# Reading a nanobody interface on an anti-sigma factor antagonist

An aspartate stands on a helix of this target, a negative charge among alanines and an isoleucine, with a glutamate one turn away and valine-rich strands alongside. The protein is an anti-sigma factor antagonist from Frankiaceae, possibly just one domain of it, and the binder was a 113-residue nanobody.

Target sequence: MYPSVRVEVSGRQAVVVRPIGDVDYSSLEPLREALLDARIAGVRDIVVDLAEVSFMDSQGLAVILFAHQRQRSVGGRLILRSPSEEIARLLCVTNVAHVIDVESGNSQRDPAAPRAGGEAPRRSQWRG

Starting nanobody: QVQLVESGGGLVQPGRSLRLSCAASGYTSIILLMAWYRQAPGKQRELVASIAVFGGTEYADSVKGRFTISRDNGKNTVYLQMNSLKPEDTAVYYCNVFTGDYWGQGTQVTVSS

Here is the predicted structure of the unmutated complex.
């Protein structure tokens, strides 16, 4: 199943997928599986909640980008939510924030890579 | 660790009904897609029915109209109501969470006079 990913329903047609910890080439598989399951289950709207992601590399981003395209192909969508400051900066410099909507932390093309709208770490409780 | 446990199989006469259950334990997230497969002796395992988190269902043509899949999201449990059973429904029935290799041990259904 998805040991490092939490999945919850939101309303009647959306699913929130929340990876926890690192999302990199060695740890991305639970996220890929959850996103694929959501597509196969006919879920049209996916929120990827990044509030508990501590690190992400280019392979983790690719998983998210593929899932975004997959949802668009069925008339749905995938959005990102609550990236940390570090992850928001990554989304900005890689231009992913121009491709995928970021809720409460919309892409920032303004000052030195702040998270637009989503700057407050959701959980001031951090690790531990 | 996720565990899938099937129950409800048995020996029944043609035309009778059985209800299978599969409970997923060790998992606190919602399971997005659950399915029943079956495998008869000498045959490949085949999809019988699937059900998605928001209620969408699919059925194999051979069981459509006779079998009904349902789920209880609060218990991460899937059910298969099998009505009007026929000898060709004889198989081991397996519960599956679609992505990944999570399978139960199977429950035998035998339809015979």
């Amino acid at each position: 199943m998805y040991p490092s990913v939490r999945v919850e329903v939101s309303g009647r047609q959306a699913v929130v997928v929340r990876p926890i910890g690192d999302v990199d080439y060695s740890s991305l598989e639970p996220l890929r599986e959850a996103l694929l399951d959501a597509r196969i289950a006919g879920v049209r709207d996916i929120v990827v909640d990044l509030a508990e992601v501590s690190f992400m590399d280019s392979q983790g981003l690719a998983v998210i980008l593929f899932a975004h395209q997959r949802q668009r192909s069925v008339g749905g969508r995938l959005i990102l939510r609550s990236p940390s400051e570090e992850i928001a900066r990554l989304l900005c410099v890689t231009n992913v924030a121009h491709v995928i909507d970021v809720e409460s932390g919309n892409s920032q093309r303004d000052p030195a890579a702040p998270r637009a709208g989503g700057e407050a770490p959701r959980r001031s409780q951090w690790r531990g | 660790q996720v565990q899938l446990v099937e129950s409800g199989g048995g020996l029944v006469q043609p035309g009778r009904s059985l209800r299978l259950s599969c409970a997923a334990s060790g998992y606190t997230s919602i399971i997005l897609l659950m399915a029943w497969y079956r495998q008869a002796p000498g045959k490949q395992r085949e999809l019988v029915a699937s059900i998605a988190v928001f209620g969408g269902t699919e059925y194999a043509d051979s069981v459509k109209g006779r079998f009904t899949i349902s789920r209880d999201n609060g218990k991460n449990t899937v059910y298969l109501q099998m009505n009007s059973l026929k000898p060709e429904d004889t198989a081991v029935y397996y519960c599956n969470v679609f992505t990944g290799d999570y399978w139960g041990q199977g429950t035998q259904v035998t339809v015979s006079s």

All structures and changes in binding described here were computed, and none was checked by measurement. Residues are numbered sequentially along each chain, without an antibody numbering scheme.

At the start, the nanobody's CDR1 loop ran along the target strand from Val7 to Val9, CDR2 reached Ala41 and a patch around Val15 and Val43, and CDR3 met Ile40 and that aspartate, Asp37. At each step, a script made one substitution in the working design, the best nanobody so far.

## Step 1: Ile30Gly

Ile30Gly in CDR1 ranked far lower than the starting design. Ile30 had formed a backbone-to-backbone hydrogen bond with the target's Val7 and lain against Val7, Glu8 and Val9. With glycine, no reliable pose emerged. Glycine can still make backbone bonds, so the likely losses were side-chain packing and the stiffness that keeps a strand aligned.

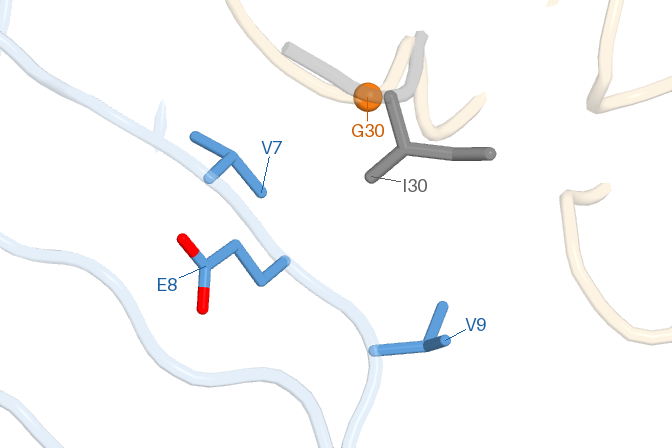
Ile30Gly laid onto the earlier pose, with the old side chain gray, the new residue orange and the target's Val7, Glu8 and Val9 blue. These views use one predicted model apiece and draw its polar contacts as dashes; some don't hold up in repeat predictions, and the text doesn't count them.

## Step 2: Asp101Asn

Asp101Asn in CDR3 left the ranking about level. Neither residue kept a steady contact with the target, so removing the charge seemed to matter little in this design. Asp101 stayed.

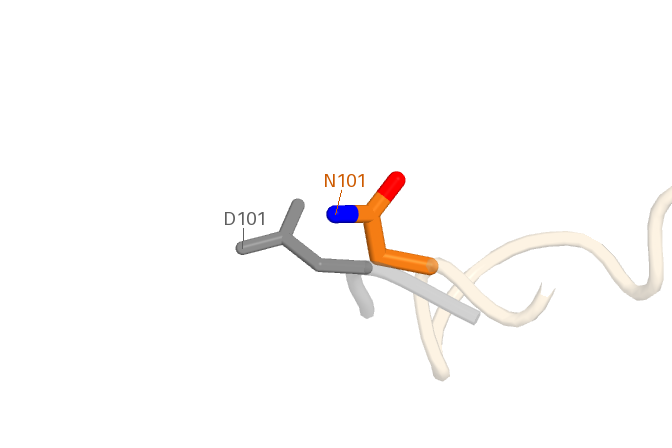
Asp101Asn, with no target residue near enough to draw.

## Step 3: Phe98Arg

With Phe98Arg in CDR3, the nanobody ranked higher and became the working design. Phenylalanine had rested against the target's Ile40, whereas arginine lay against Asp37 and formed a salt bridge with it.

The pose shifted too. The binder's Ser29 reached the target's Arg6, Leu33 met Asp37, and Gly100 made a backbone hydrogen bond to Glu33, while contacts with the target's Met1, Val15 and Ala14 were lost from Tyr27, Leu32 and Phe54 respectively. Charge pairing plausibly drove the gain, though the new fit may have contributed.

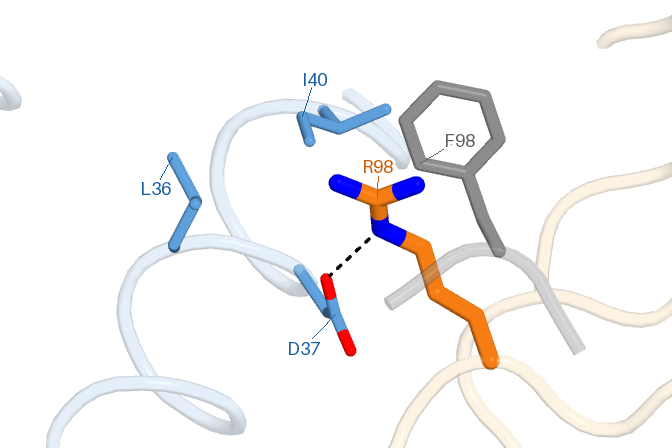
Phe98Arg beside the target's Leu36, Asp37 and Ile40.

## Step 4: Phe54Asn

Phe54Asn in CDR2 ranked far lower. The ring had touched the target's Val9, Arg12, Gln13, Val15 and Val43, and without it the complex had no dependable pose. A small polar amide is probably a poor partner for three valines.

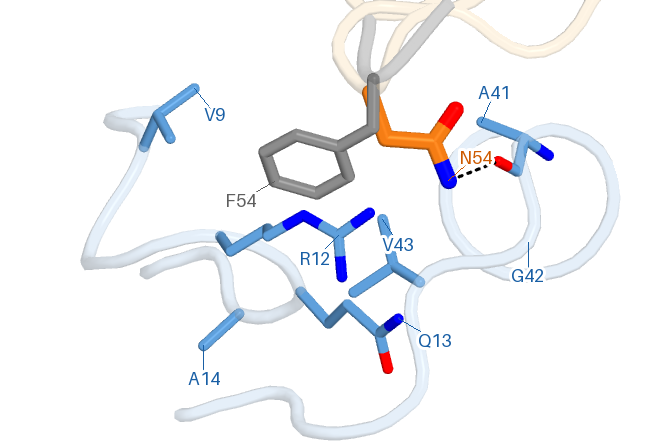
Phe54Asn with the target's Val9, Arg12, Gln13, Ala14, Ala41, Gly42 and Val43.

## Step 5: Leu33Val

The ranking fell with Leu33Val in CDR1. Leucine had spanned Asp37, Ile40 and Ala41 on the target helix, but valine reached only Ala41, and the binder's Phe54 also lost touch with Arg12. Both side chains are hydrophobic, which points to length as the missing ingredient.

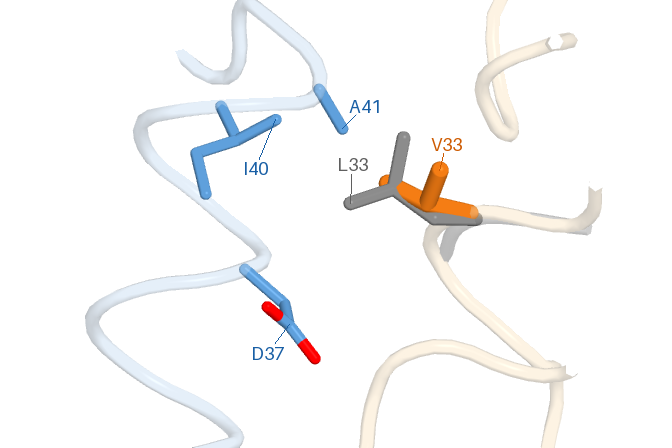
Leu33Val next to the target's Asp37, Ile40 and Ala41.

## Step 6: Phe54Leu

Phe54Leu ranked below the working design. Leucine kept the target's Val9, Gln13 and Val43 but let go of Arg12 and Val15, although the binder's Leu32 picked up Val15. The milder drop than with asparagine suggests that hydrophobic character does part of the job and the ring's breadth adds to it.

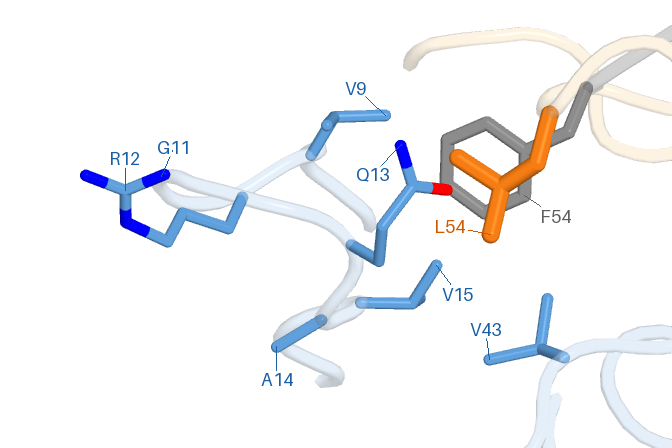
Phe54Leu with the target's Val9, Gly11 through Val15, and Val43.

## Step 7: Leu32Arg

Leu32Arg in CDR1 sent the ranking far lower. Leucine had sat between the target's strand and helix, touching Val7, Ala34, Asp37 and Ala38. The arginine variant could not be placed with confidence. Despite the nearby aspartate, this mostly nonpolar space probably could not accommodate a long, charged side chain.

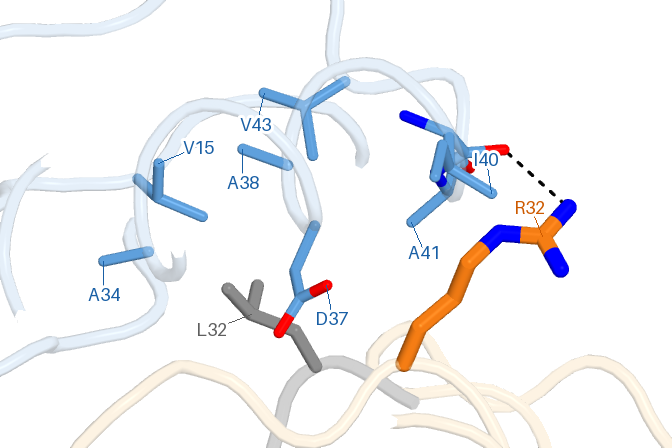
Leu32Arg among the target's Val15, Ala34, Asp37, Ala38, Ile40, Ala41 and Val43.

## Step 8: Ala52Gly

Ala52Gly in CDR2 came out lower. Alanine had fitted against the target's Ala41, which glycine only grazed. Even one methyl group seemed useful here, though a looser loop may also have hurt.

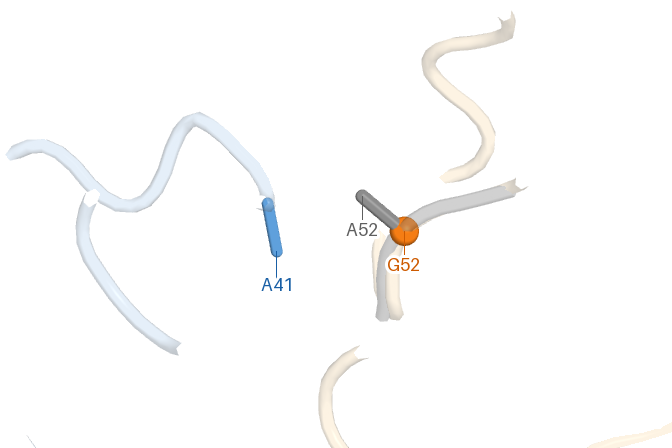
Ala52Gly near the target's Ala41, with the old binder laid onto the new pose.

## Step 9: Asp101Asn

Asp101Asn, now made alongside Arg98, ranked higher and was carried forward. Aspartate had held no steady contact, while asparagine just brushed the target's Glu33, and the binder's Phe54 regained Ala14.

Such faint contacts explain little. Perhaps the shifted pose from step 3 made a negative charge near Glu33 costly, which would account for the same substitution making no difference earlier.

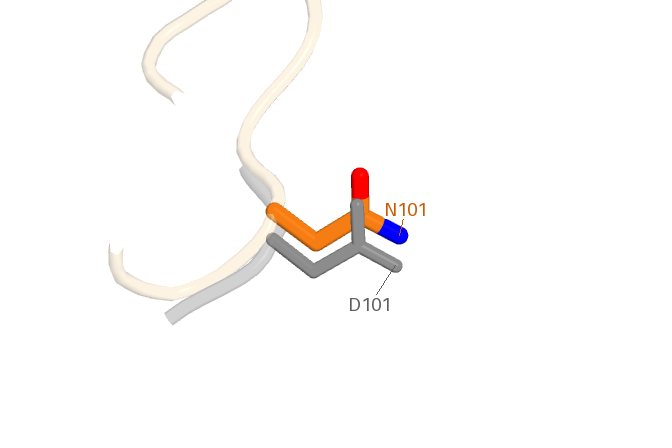
Asp101Asn, shown without target residues because none lies close enough.

## Step 10: Val53Gly

Val53Gly in CDR2 ranked far lower. Valine had only skimmed the target's Val9, Ala41 and Val43, yet its removal left no trustworthy pose. Those light contacts hardly account for the drop, so valine may instead have shaped the loop that presents the binder's Phe54.

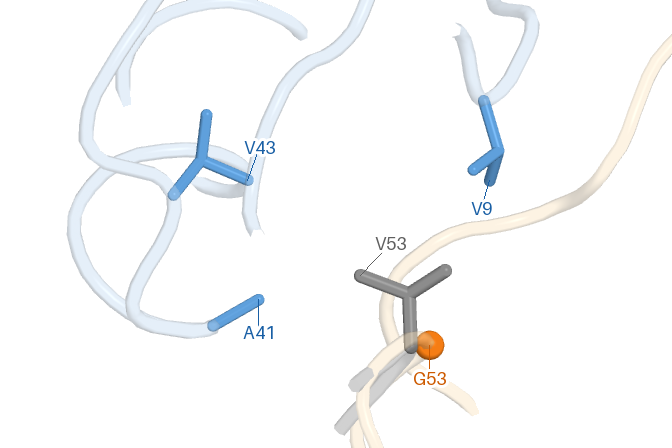
Val53Gly near the target's Val9, Ala41 and Val43.

## Step 11: Thr99Pro

Thr99Pro in CDR3 moved the ranking higher and joined the working design. Threonine had touched the target's Glu33 and made hydrogen bonds to Asp37, one through its backbone. Proline gave these up and settled against Ala34, while the binder's Arg98 gained a second salt bridge, to Glu33.

Elsewhere, the binder's Ser29 stopped packing against Val7, and Phe54 lost Arg12 and Ala14. Proline restricts the backbone, and it may have held Arg98 where it could engage both acids, outweighing these losses.

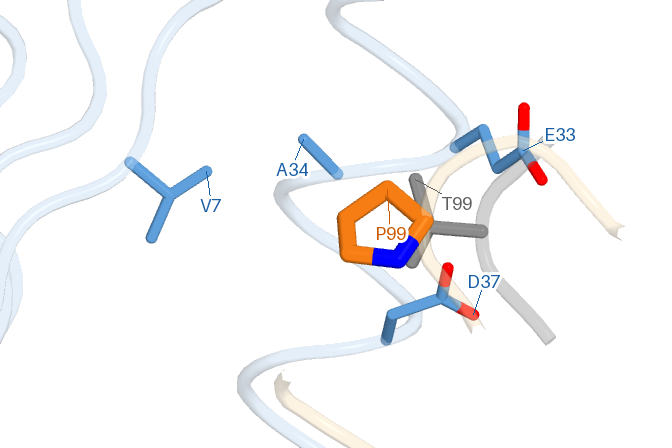
Thr99Pro with the target's Val7, Glu33, Ala34 and Asp37.

## Step 12: Arg98Ser

Arg98Ser ranked lower. Arginine had bridged the target's Glu33 and Asp37, but serine, short and neutral, scarcely reached either. The binder's Ser29 recovered its packing against Val7, apparently too little to replace the salt bridges.

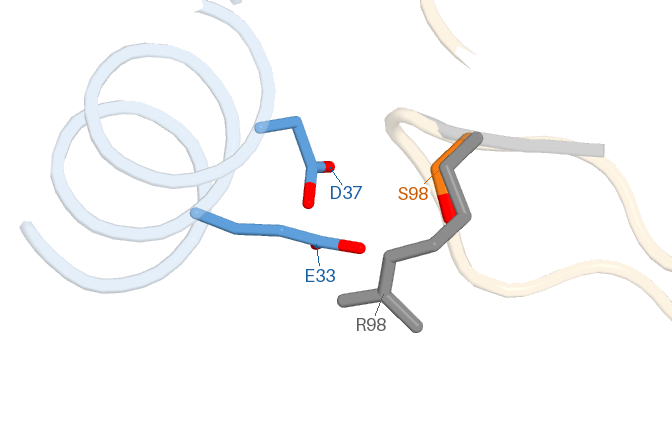
Arg98Ser facing the target's Glu33 and Asp37.

## Step 13: Arg98Phe

Restoring the original residue with Arg98Phe gave a far lower ranking. The ring touched the target's Asp37, but both salt bridges vanished and the binder's Leu33 lost Asp37. Ser29 regained Val7 and Phe54 regained Arg12 and Ala14, without rescuing the design. Phenylalanine may have fared worse than serine because it covered a carboxylate without offering a polar partner.

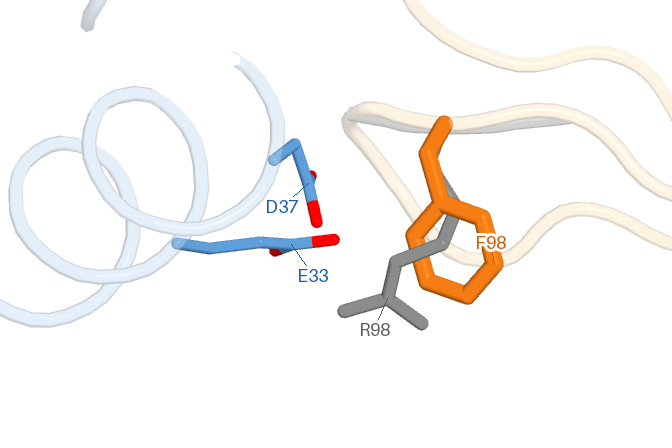
Arg98Phe beside the target's Glu33 and Asp37.

## Step 14: Phe54Gly

Phe54Gly fell far below the working design. The ring's contacts with the target's Val9, Gln13, Val15 and Val43 all disappeared. In CDR1, Thr28 gained a hydrogen bond to the target's Arg6 and Ser29 packed against Val7, but these seemed a poor exchange for covering the valine patch.

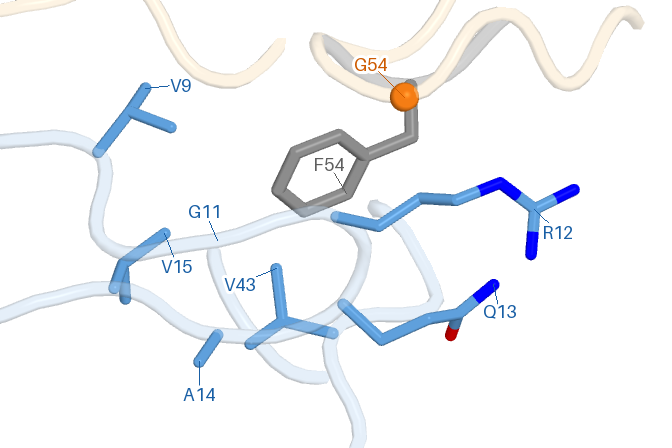
Phe54Gly with the target's Val9, Gly11 through Val15, and Val43.

## Step 15: Leu32Met

A lower ranking followed Leu32Met. Methionine kept leucine's contacts with the target's Val7, Asp37 and Ala38 and added Ala34, so the contacts alone do not explain the result. As with arginine, a longer, more flexible chain may have fitted less well than compact, branched leucine.

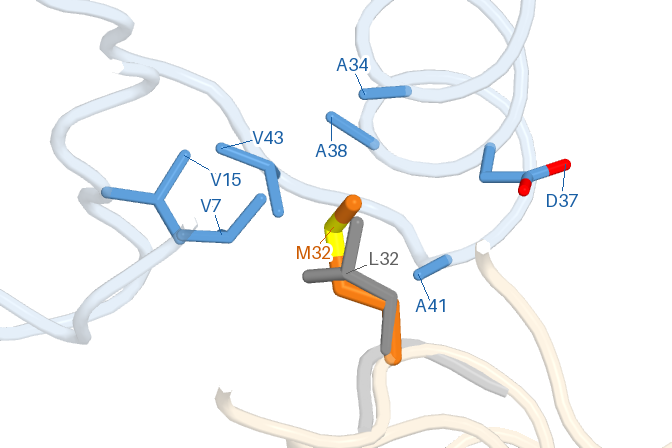
Leu32Met among the target's Val7, Val15, Ala34, Asp37, Ala38, Ala41 and Val43.

## Step 16: Gly100Asn

Gly100Asn in CDR3 ranked lower. Glycine's backbone hydrogen bond to the target's Glu33 was lost, and asparagine made only glancing contact with Pro3 and Val5. The bond may depend on a backbone turn that glycine adopts more easily.

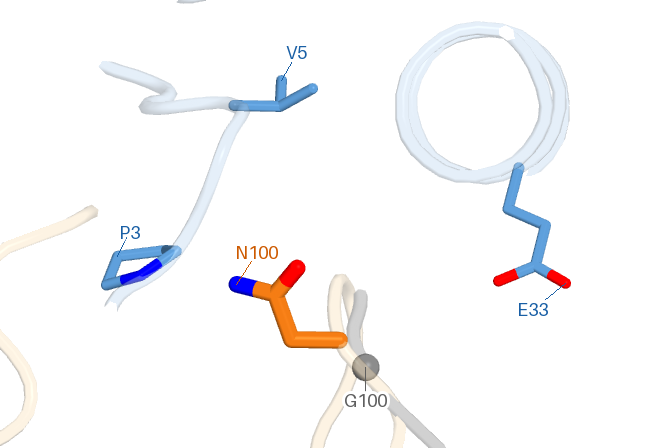
Gly100Asn with the target's Pro3, Val5 and Glu33.

## Step 17: Phe54Leu

Phe54Leu, this time with Pro99 and Asn101 in place, again ranked lower. Of the ring's partners on the target, leucine kept Gln13 and lost Val9, Val15 and Val43. The binder's Leu32 once more picked up Val15, but the reshaped CDR3 did not appear to make the ring dispensable.

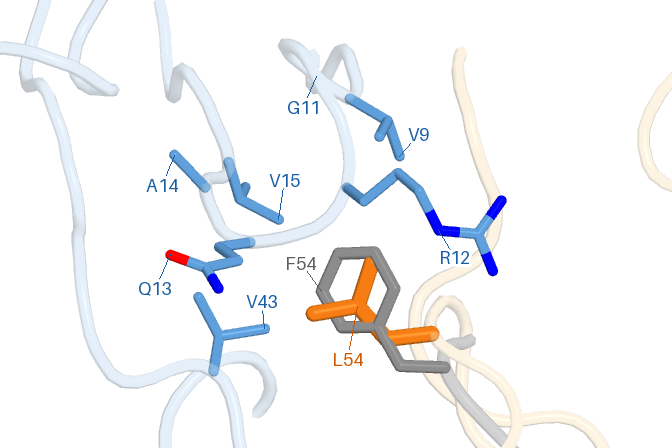
Phe54Leu alongside the target's Val9, Gly11 through Val15, and Val43.

## Step 18: Ala52Trp

Ala52Trp ranked far lower. Alanine had sat directly against the target's Ala41, and with tryptophan no convincing pose was found. Taken with the glycine result, this suggests a gap with room for a methyl group but not a double ring.

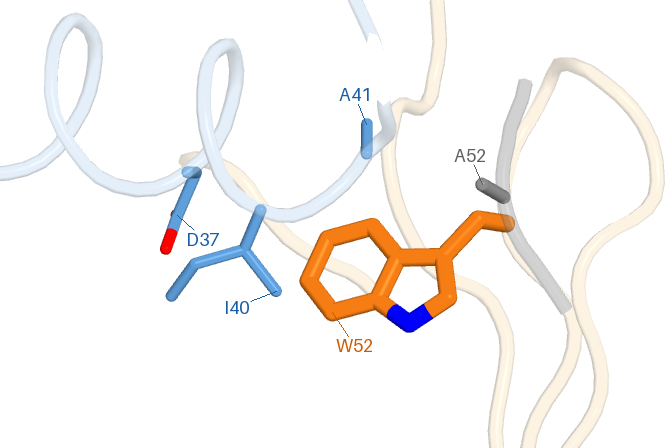
Ala52Trp near the target's Asp37, Ile40 and Ala41.

## The resulting design

The best design was the one from step 11, carrying Phe98Arg, Thr99Pro and Asp101Asn, all in CDR3. It ranked far higher than the start, and its interface was predicted with confidence.

Final nanobody: QVQLVESGGGLVQPGRSLRLSCAASGYTSIILLMAWYRQAPGKQRELVASIAVFGGTEYADSVKGRFTISRDNGKNTVYLQMNSLKPEDTAVYYCNVRPGNYWGQGTQVTVSS

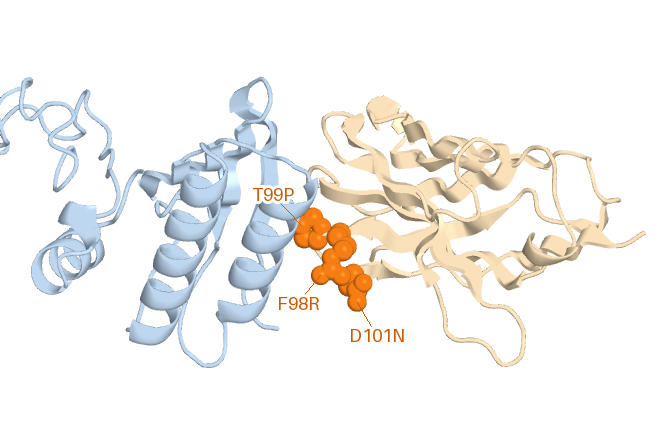
The whole final complex, with the target pale blue, the binder pale orange and the side chains that differ from the start as orange spheres.

## What this target wants from a binder

At the target's Glu33 and Asp37, the predictions favor a long, positively charged side chain, supplied by the binder's Arg98. They favor proline at 99 against Ala34, glycine at 100 for its backbone bond to Glu33 and, in that setting, neutral asparagine over aspartate at 101.

Elsewhere they favor well-fitted hydrophobic residues. The binder's Ile30 lines the target strand, joining Ser29 in hydrogen bonding to the Val7 backbone. Leu32 fits between strand and helix, Leu33 reaches across to Ile40, and small Ala52 meets Ala41. Phe54 covers Val9, Val15 and Val43 with an aromatic ring, probably supported by Val53.

The changes to avoid, by these predictions, are glycine at binder positions 30 and 52 to 54, a smaller or polar residue at 54, a shorter one at 33, a bulky one at 52, a longer or charged one at 32, asparagine at 100, and loss of the positive charge at 98.